Interviewer: A tryptophan on a strand marks this site on the target, a bacterial PaaI family thioesterase. The binder is a nanobody, numbered sequentially.

Target: MSLIPDSELSGYAKLIGYRLMRWEPDFAEIVLDLGPEHHNRGHVAHGGVLATLIDTACGFAGCWAPPGESRAAVTLSMTTQFLAPAKSGRLIATGRRVGGGRGVFFATAEIRDADGAVVARGEGVFRYRDSSNRP

Starting nanobody: QVQLVESGGRLVQTGGSLRLSCAASGDTSSVFYIGWFRQAPGKEREFVAAIRTIDGKPYYADSVAGRFTISRDNAKNTVALQMNSLKPEDTAIYYCAAEAILGFTSRKFYWGQGTQVTVSS

Predicted starting complex, target first:
């Protein structure tokens, strides 16, 4: 069961259908069950969908916080390398915070299919938002 | 949305015990953390304890660790805070709070009205 079970959290997350499955310090796991709505005209996962998973896994990985703290971020830049096509089944994106400080963080992510084959890799730079919405 | 209702706040003497309860209702499926914050007069609201809903993992502020125990009744959708060895410094309004994670760009907090806990000398 996903950690955020209601994909209605945003219109874009709901549209794509990804779910946060694991979230630990400096780490996140995002999954997406591929359907026809994710395909390009060649009937494989659209590169934009894969880029979304890289962005999301990286972003969540850097934004884990214990209760009483709040971290949120916006993407400054990201890269995605498309390594193999994916047509169907579950994609698993794992993101890891690999560096940063109080203002920005760096993260990497990798997407694998259900057989463990690497579909895509990427990285990003993110800026922490003002945490003025803390209690 | 999510509504939170606290109960159990009252006056107790130093060294005493008190149990707070919070009932959650509404669309609670998106709640990631549920727990307690407190605010003493003239101070900022501070974290006390919370439970991560998916696995029940508890978290405690250093100031209450070992004295307070948080628990959740999954069937009743309630969370409780058992407060032992109370000190005058624990005097505060205690708020039940729930945090929904909307994405990595934003968080949403829901708050109860608060319940007063007063610890006398």

Designer: That is target Trp23. Every structure and binding effect here is a model's plausible guess, not a measurement.

Interviewer: In the nanobody's CDR1, p.Ser29Ile, p.Phe32Ile and p.Tyr33Pro come together. Ser29 grazes target Pro5, Phe32 meets target Leu3 and Trp23, and Tyr33 rests on target Pro66 and Pro67. Harmful or helpful?

Designer: Very harmful, the prediction suggests. No reliable pose emerges, perhaps because two aromatic contacts go at once.

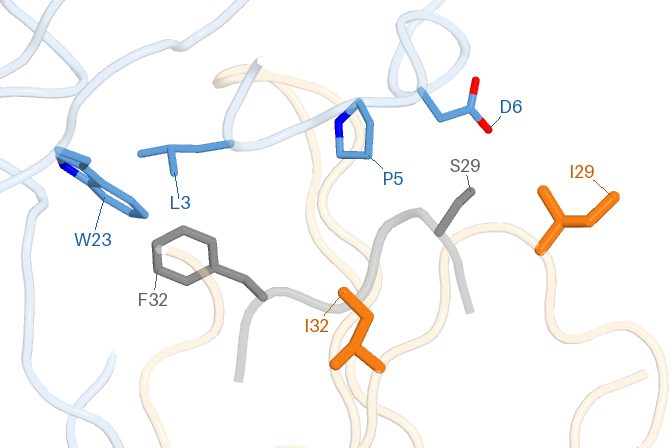
Mutations p.Ser29Ile and p.Phe32Ile overlaid on the earlier pose, with old side chains gray, new ones orange, and target Leu3, Pro5 and Trp23 blue. Here and below, any dashes link polar atoms that lie close in one sampled model; the text follows the consensus of the predictions, so the two can differ.

Interviewer: In CDR3, p.Phe104Ser removes a ring nestled against target Gly59, Phe60 and Cys63, while p.Arg107Asp replaces an arginine lying on target Trp23. True or false: binding changes very little.

Designer: False; predicted binding deteriorates sharply, leaving no dependable pose. Lost hydrophobic packing or the reversed charge could be responsible.

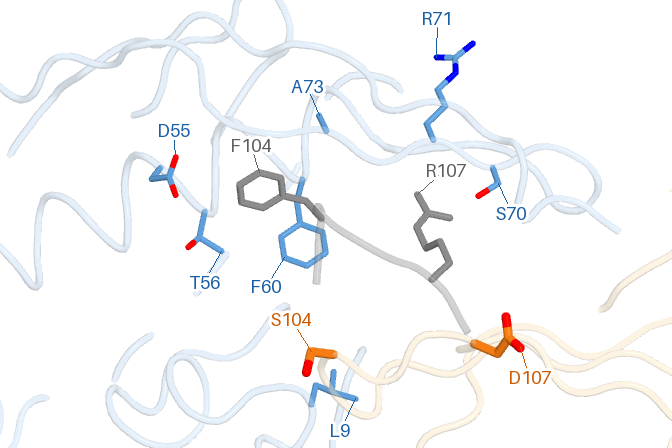
Mutations p.Phe104Ser and p.Arg107Asp overlaid on the earlier pose, with target Phe60 and Arg71.

Interviewer: Take p.Tyr33Phe, p.Ile54Val, p.Tyr59Leu and p.Gly103Phe. Both tyrosines contact target Pro66 and Pro67, CDR2's Ile54 meets target Leu3, and Gly103 brushes target Phe60. Does this candidate bind more tightly?

Designer: No, far less tightly in the model, without a convincing pose. Phenylalanine may crowd the glycine's space, though no mutation is isolated.

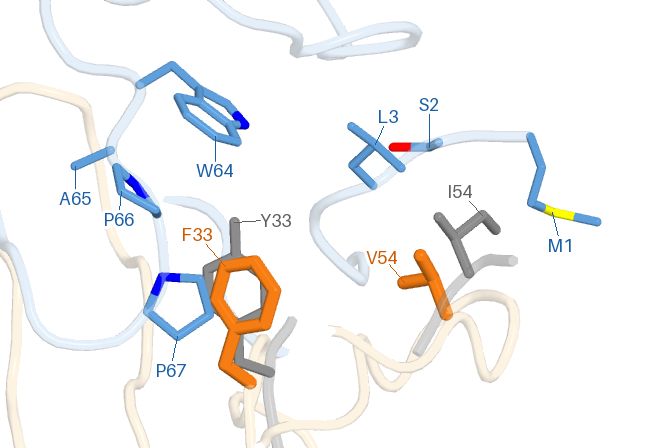
Mutations p.Tyr33Phe and p.Ile54Val, with target Leu3, Pro66 and Pro67.

Interviewer: Are p.Thr28Ile and p.Gly103Ser neutral? CDR1's Thr28 has no lasting contact, and Gly103 skims target Phe60.

Designer: Yes, about neutral as predicted, so the starting design stays. Ile28 finds no steady partner, and Ser103 seems small enough to keep the same light touch.

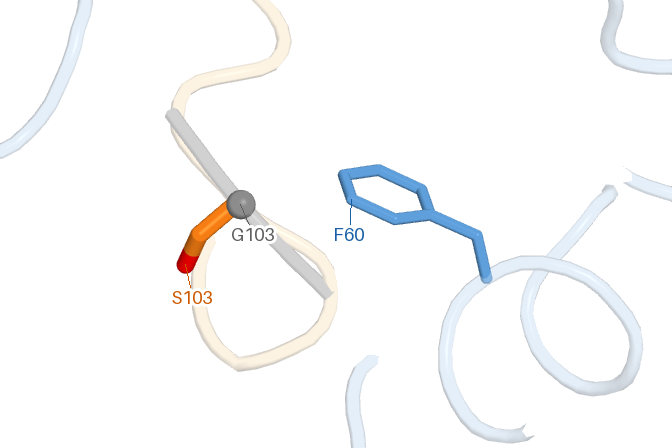
Mutation p.Gly103Ser, with target Phe60.

Interviewer: What about p.Ser30Gly, p.Tyr33Ile and p.Phe104Trp? Ser30 lacks a stable contact, while Tyr33 and Phe104 hydrogen-bond to the target backbone at Ala65 and Ala73 respectively. Harmful or helpful?

Designer: Severely harmful, by prediction, with the pose uncertain. Tryptophan may overfill the space that phenylalanine occupies.

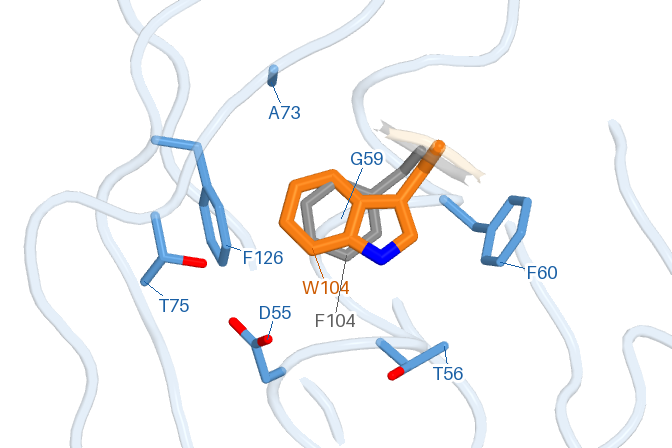
Mutation p.Phe104Trp, with target Gly59, Phe60 and Phe126.

Interviewer: True or false: p.Ser29Ile and p.Gly103Pro, replacing residues that only graze target Pro5, Asp6 and Phe60, change little.

Designer: False; modelled binding falls steeply, with no trustworthy pose. Such faint contacts don't explain it, though proline could distort CDR3.

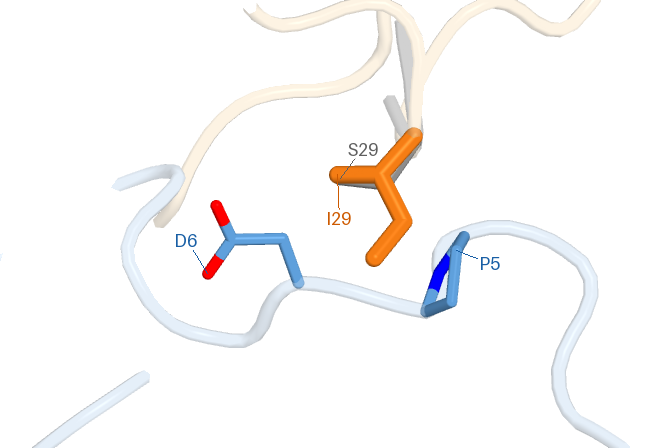
Mutation p.Ser29Ile overlaid on the earlier pose, with target Pro5 and Asp6.

Interviewer: Consider p.Ile54Thr, p.Gly103Ser and p.Phe104Pro. Ile54 touches target Leu3, Gly103 skims target Phe60, and Phe104 packs broadly, including against target Phe126. Is binding tighter?

Designer: Yes, it is predicted to be tighter, and this becomes the running best. The pose shifts: Thr54 hydrogen-bonds to target Met21's backbone, Ser103 grazes target Tyr18 and Phe60, and Pro104 sits against target Gly59, Phe60 and Cys63. The new bond and a stiffer loop may both contribute.

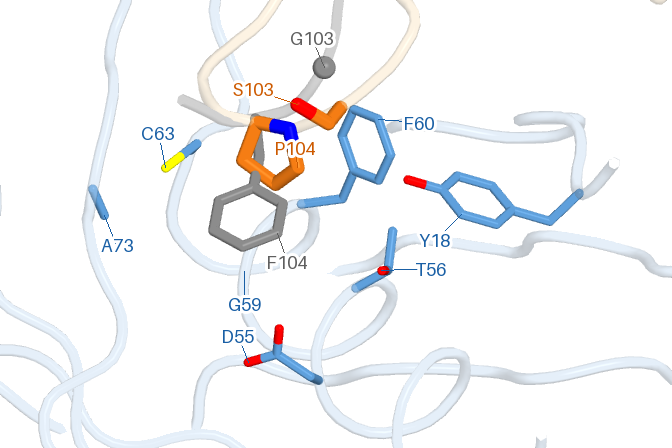
Mutations p.Phe104Pro and p.Gly103Ser, with target Tyr18, Gly59, Phe60 and Cys63.

Interviewer: In CDR3, are p.Ser106Ile, p.Arg107Trp and p.Tyr110His neutral? Ser106 and Arg107 hydrogen-bond to the target backbone at Ser10 and Arg71 respectively, and Tyr110 brushes target Leu9.

Designer: No, they are computed to be strongly detrimental. In a shifted pose, Trp107 lies against target Trp23 and Ala65, but both bonds vanish. Added bulk apparently cannot replace them.

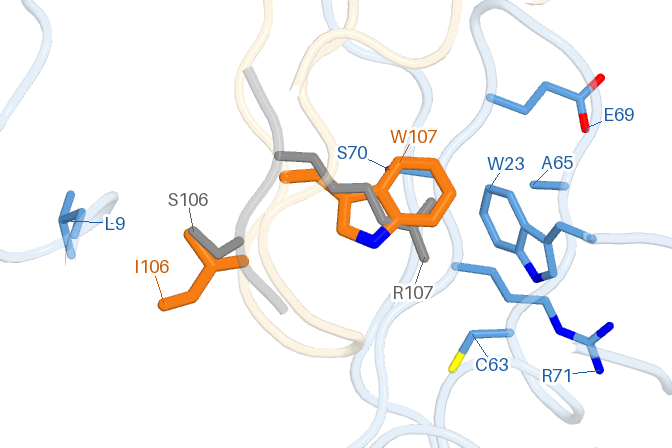
Mutations p.Arg107Trp and p.Ser106Ile, with target Leu9, Trp23 and Arg71.

Interviewer: Now p.Glu99Gln, p.Thr105Ser, p.Arg107Thr and p.Phe109Leu, all in CDR3. Glu99 and Phe109 graze target Gly68, Thr105 skims target Ala72, and Arg107 leans on target Trp23. Harmful or helpful?

Designer: Helpful, the model suggests, and all are carried forward. Gln99 hydrogen-bonds to the target backbone at Gly68 and Glu69, as does Ser105 at Ala73. Leu109 meets target Gly68, while Thr107 touches little. Neutral glutamine may suit this acidic stretch better than glutamate, though credit cannot be separated.

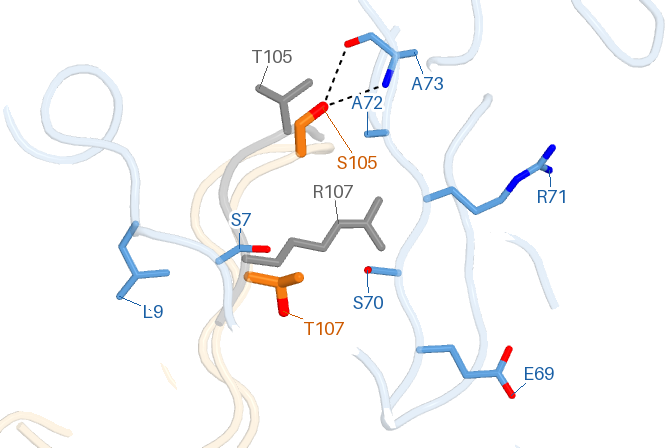
Mutations p.Arg107Thr and p.Thr105Ser, with target Ser70, Ala72 and Ala73.

Interviewer: True or false: p.Tyr59Met, p.Ile101Leu, p.Leu109Ser and p.Tyr110Ser change little. Tyr59 contacts target Pro67, Ile101 bridges target Trp23 and Phe60, Leu109 meets target Gly68, and Tyr110 grazes target Leu9.

Designer: False; expected binding deteriorates greatly, and no clear pose remains. Reshaping several hydrophobic contacts together probably spoils the fit.

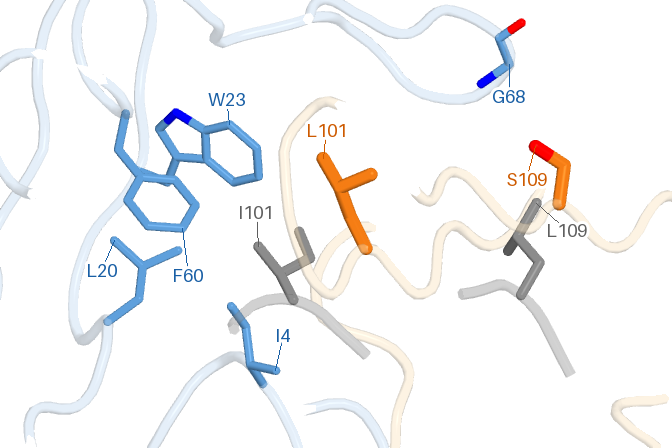
Mutations p.Ile101Leu and p.Leu109Ser, with target Trp23, Phe60 and Gly68.

Interviewer: Do p.Ser103Ala and p.Thr107Gln tighten binding? Ser103 brushes target Tyr18 and Phe60, and Thr107 hardly reaches target Leu9 and Ser70.

Designer: Yes, in the prediction, making this the running best. Ala103 keeps the light contacts, while Gln107 lies against target Ile4 and hydrogen-bonds through its own backbone to target Ser7. Its longer reach may help engage the target's N-terminal loop.

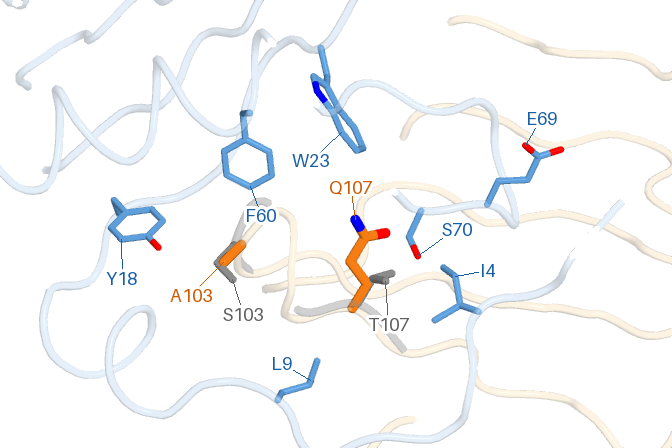
Mutations p.Thr107Gln and p.Ser103Ala, with target Ile4, Tyr18 and Phe60.

Interviewer: Are p.Asp27Gly and p.Leu109Lys neutral? CDR1's Asp27 grazes target Lys14, and Leu109 nestles among target Leu3, Ile4 and Gly68.

Designer: No, they are highly detrimental as modelled. The pose moves, Lys109 hydrogen-bonds to target Ser132's backbone, and binder Phe32 leaves target Leu20 and Met21. A charge likely suits leucine's greasy surroundings poorly.

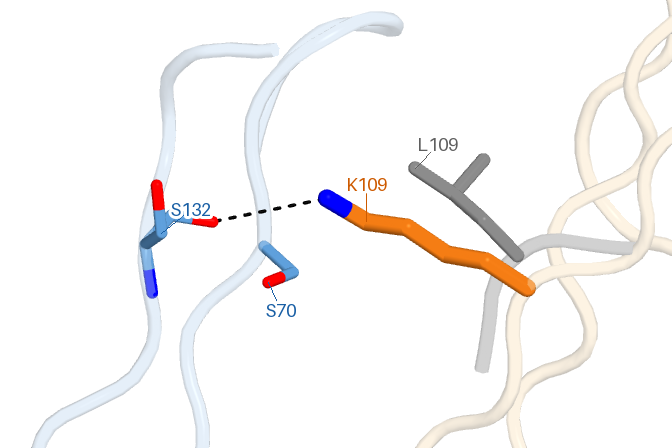
Mutation p.Leu109Lys, with the old binder overlaid on the new pose beside target Ser70 and Ser132.

Interviewer: Take p.Ala50Leu and p.Arg52Met in CDR2, plus p.Ser106Asn. Ala50 touches target Pro67, Arg52 forms a salt bridge with target Glu24, and Ser106 hydrogen-bonds to target Ser10. Harmful or helpful?

Designer: Very harmful, computationally, with no credible pose. Methionine cannot keep the salt bridge, and leucine may crowd the target proline.

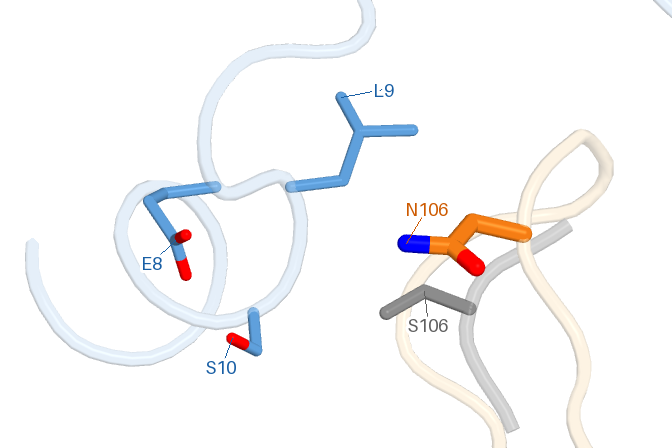
Mutation p.Ser106Asn, with target Glu8, Leu9 and Ser10.

Interviewer: True or false: p.Pro104Ser, p.Ser106Thr, p.Gln107Phe and p.Lys108Thr change little. The outgoing residues contact target Phe60, Ser10, Ile4 and Asp6, respectively.

Designer: False; predicted binding worsens drastically, and the pose is unresolved. Losing proline's rigidity and lysine's salt bridge could both matter.

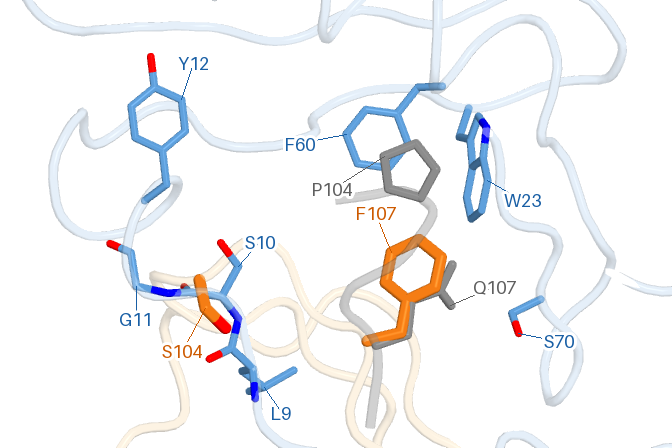
Mutations p.Gln107Phe and p.Pro104Ser overlaid on the earlier pose, with target Leu9, Trp23 and Phe60.

Interviewer: Does the candidate with p.Tyr33Ile and p.Ala103Trp bind more tightly? Tyr33 rests on target Pro67, and Ala103 skims target Tyr18 and Phe60.

Designer: No, far less tightly by prediction, without a settled pose. Ring packing against proline is presumably lost, and tryptophan may not fit.

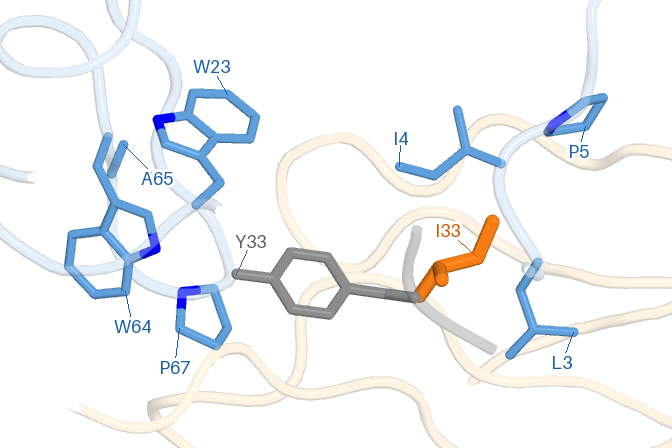
Mutation p.Tyr33Ile, with target Trp23, Ala65 and Pro67.

Interviewer: Are p.Phe32Ile, p.Tyr33Met and p.Pro104Tyr neutral? Phe32 covers target Leu20, Met21 and Trp23, Tyr33 meets target Pro67, and Pro104 contacts target Gly59, Phe60 and Cys63.

Designer: No, they are predicted to be deeply detrimental, with no reliable pose. CDR1 loses aromatic surface, and tyrosine may disturb the fit around proline's position.

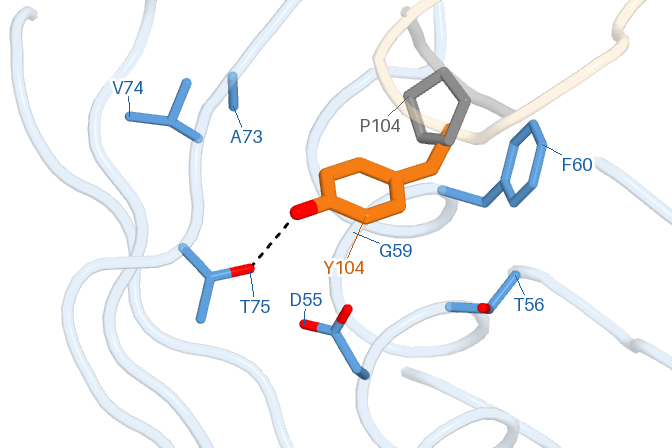
Mutation p.Pro104Tyr, with target Gly59, Phe60 and Ala73.

Interviewer: Which design is best overall?

Designer: The one carrying p.Ile54Thr, p.Glu99Gln, p.Gly103Ala, p.Phe104Pro, p.Thr105Ser, p.Arg107Gln and p.Phe109Leu. Its predicted binding is far better than the starting design's, with a confidently modelled interface.

Its sequence: QVQLVESGGRLVQTGGSLRLSCAASGDTSSVFYIGWFRQAPGKEREFVAAIRTTDGKPYYADSVAGRFTISRDNAKNTVALQMNSLKPEDTAIYYCAAQAILAPSSQKLYWGQGTQVTVSS

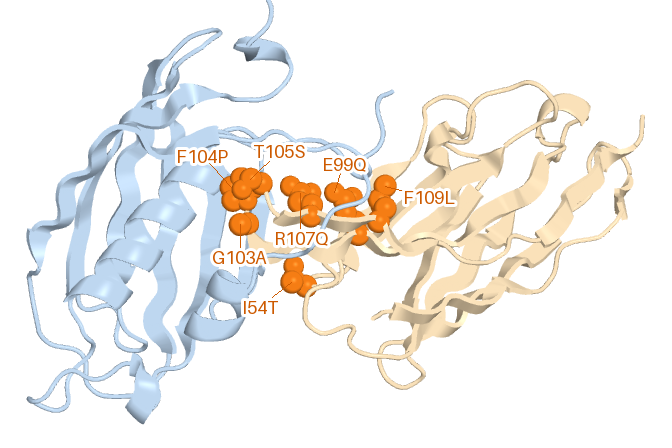
The final complex, with the target pale blue, the binder pale orange, and side chains differing from the start as orange spheres.

Interviewer: What does this target want from a binder?

Designer: The predictions favor hydrophobic cover for target Trp23 and Phe60, supplied by binder Phe32, Ile101 and Pro104. They also favor aromatics at binder positions 33, 47 and 59 around target Pro67, with binder Leu102 against target Leu9 and binder Leu109 against target Leu3 and Ile4.

Around that packing, they favor neutral hydrogen-bonding residues at binder positions 54, 99, 106 and 107, and positive charges facing acids: binder Arg52 and Lys57 at target Glu24, and binder Lys108 at target Asp6.

They argue against bulk or proline at binder position 103, lysine at 109, and stripping away CDR1's aromatics or the salt bridges. Because the mutations come in groups, each preference remains an inference.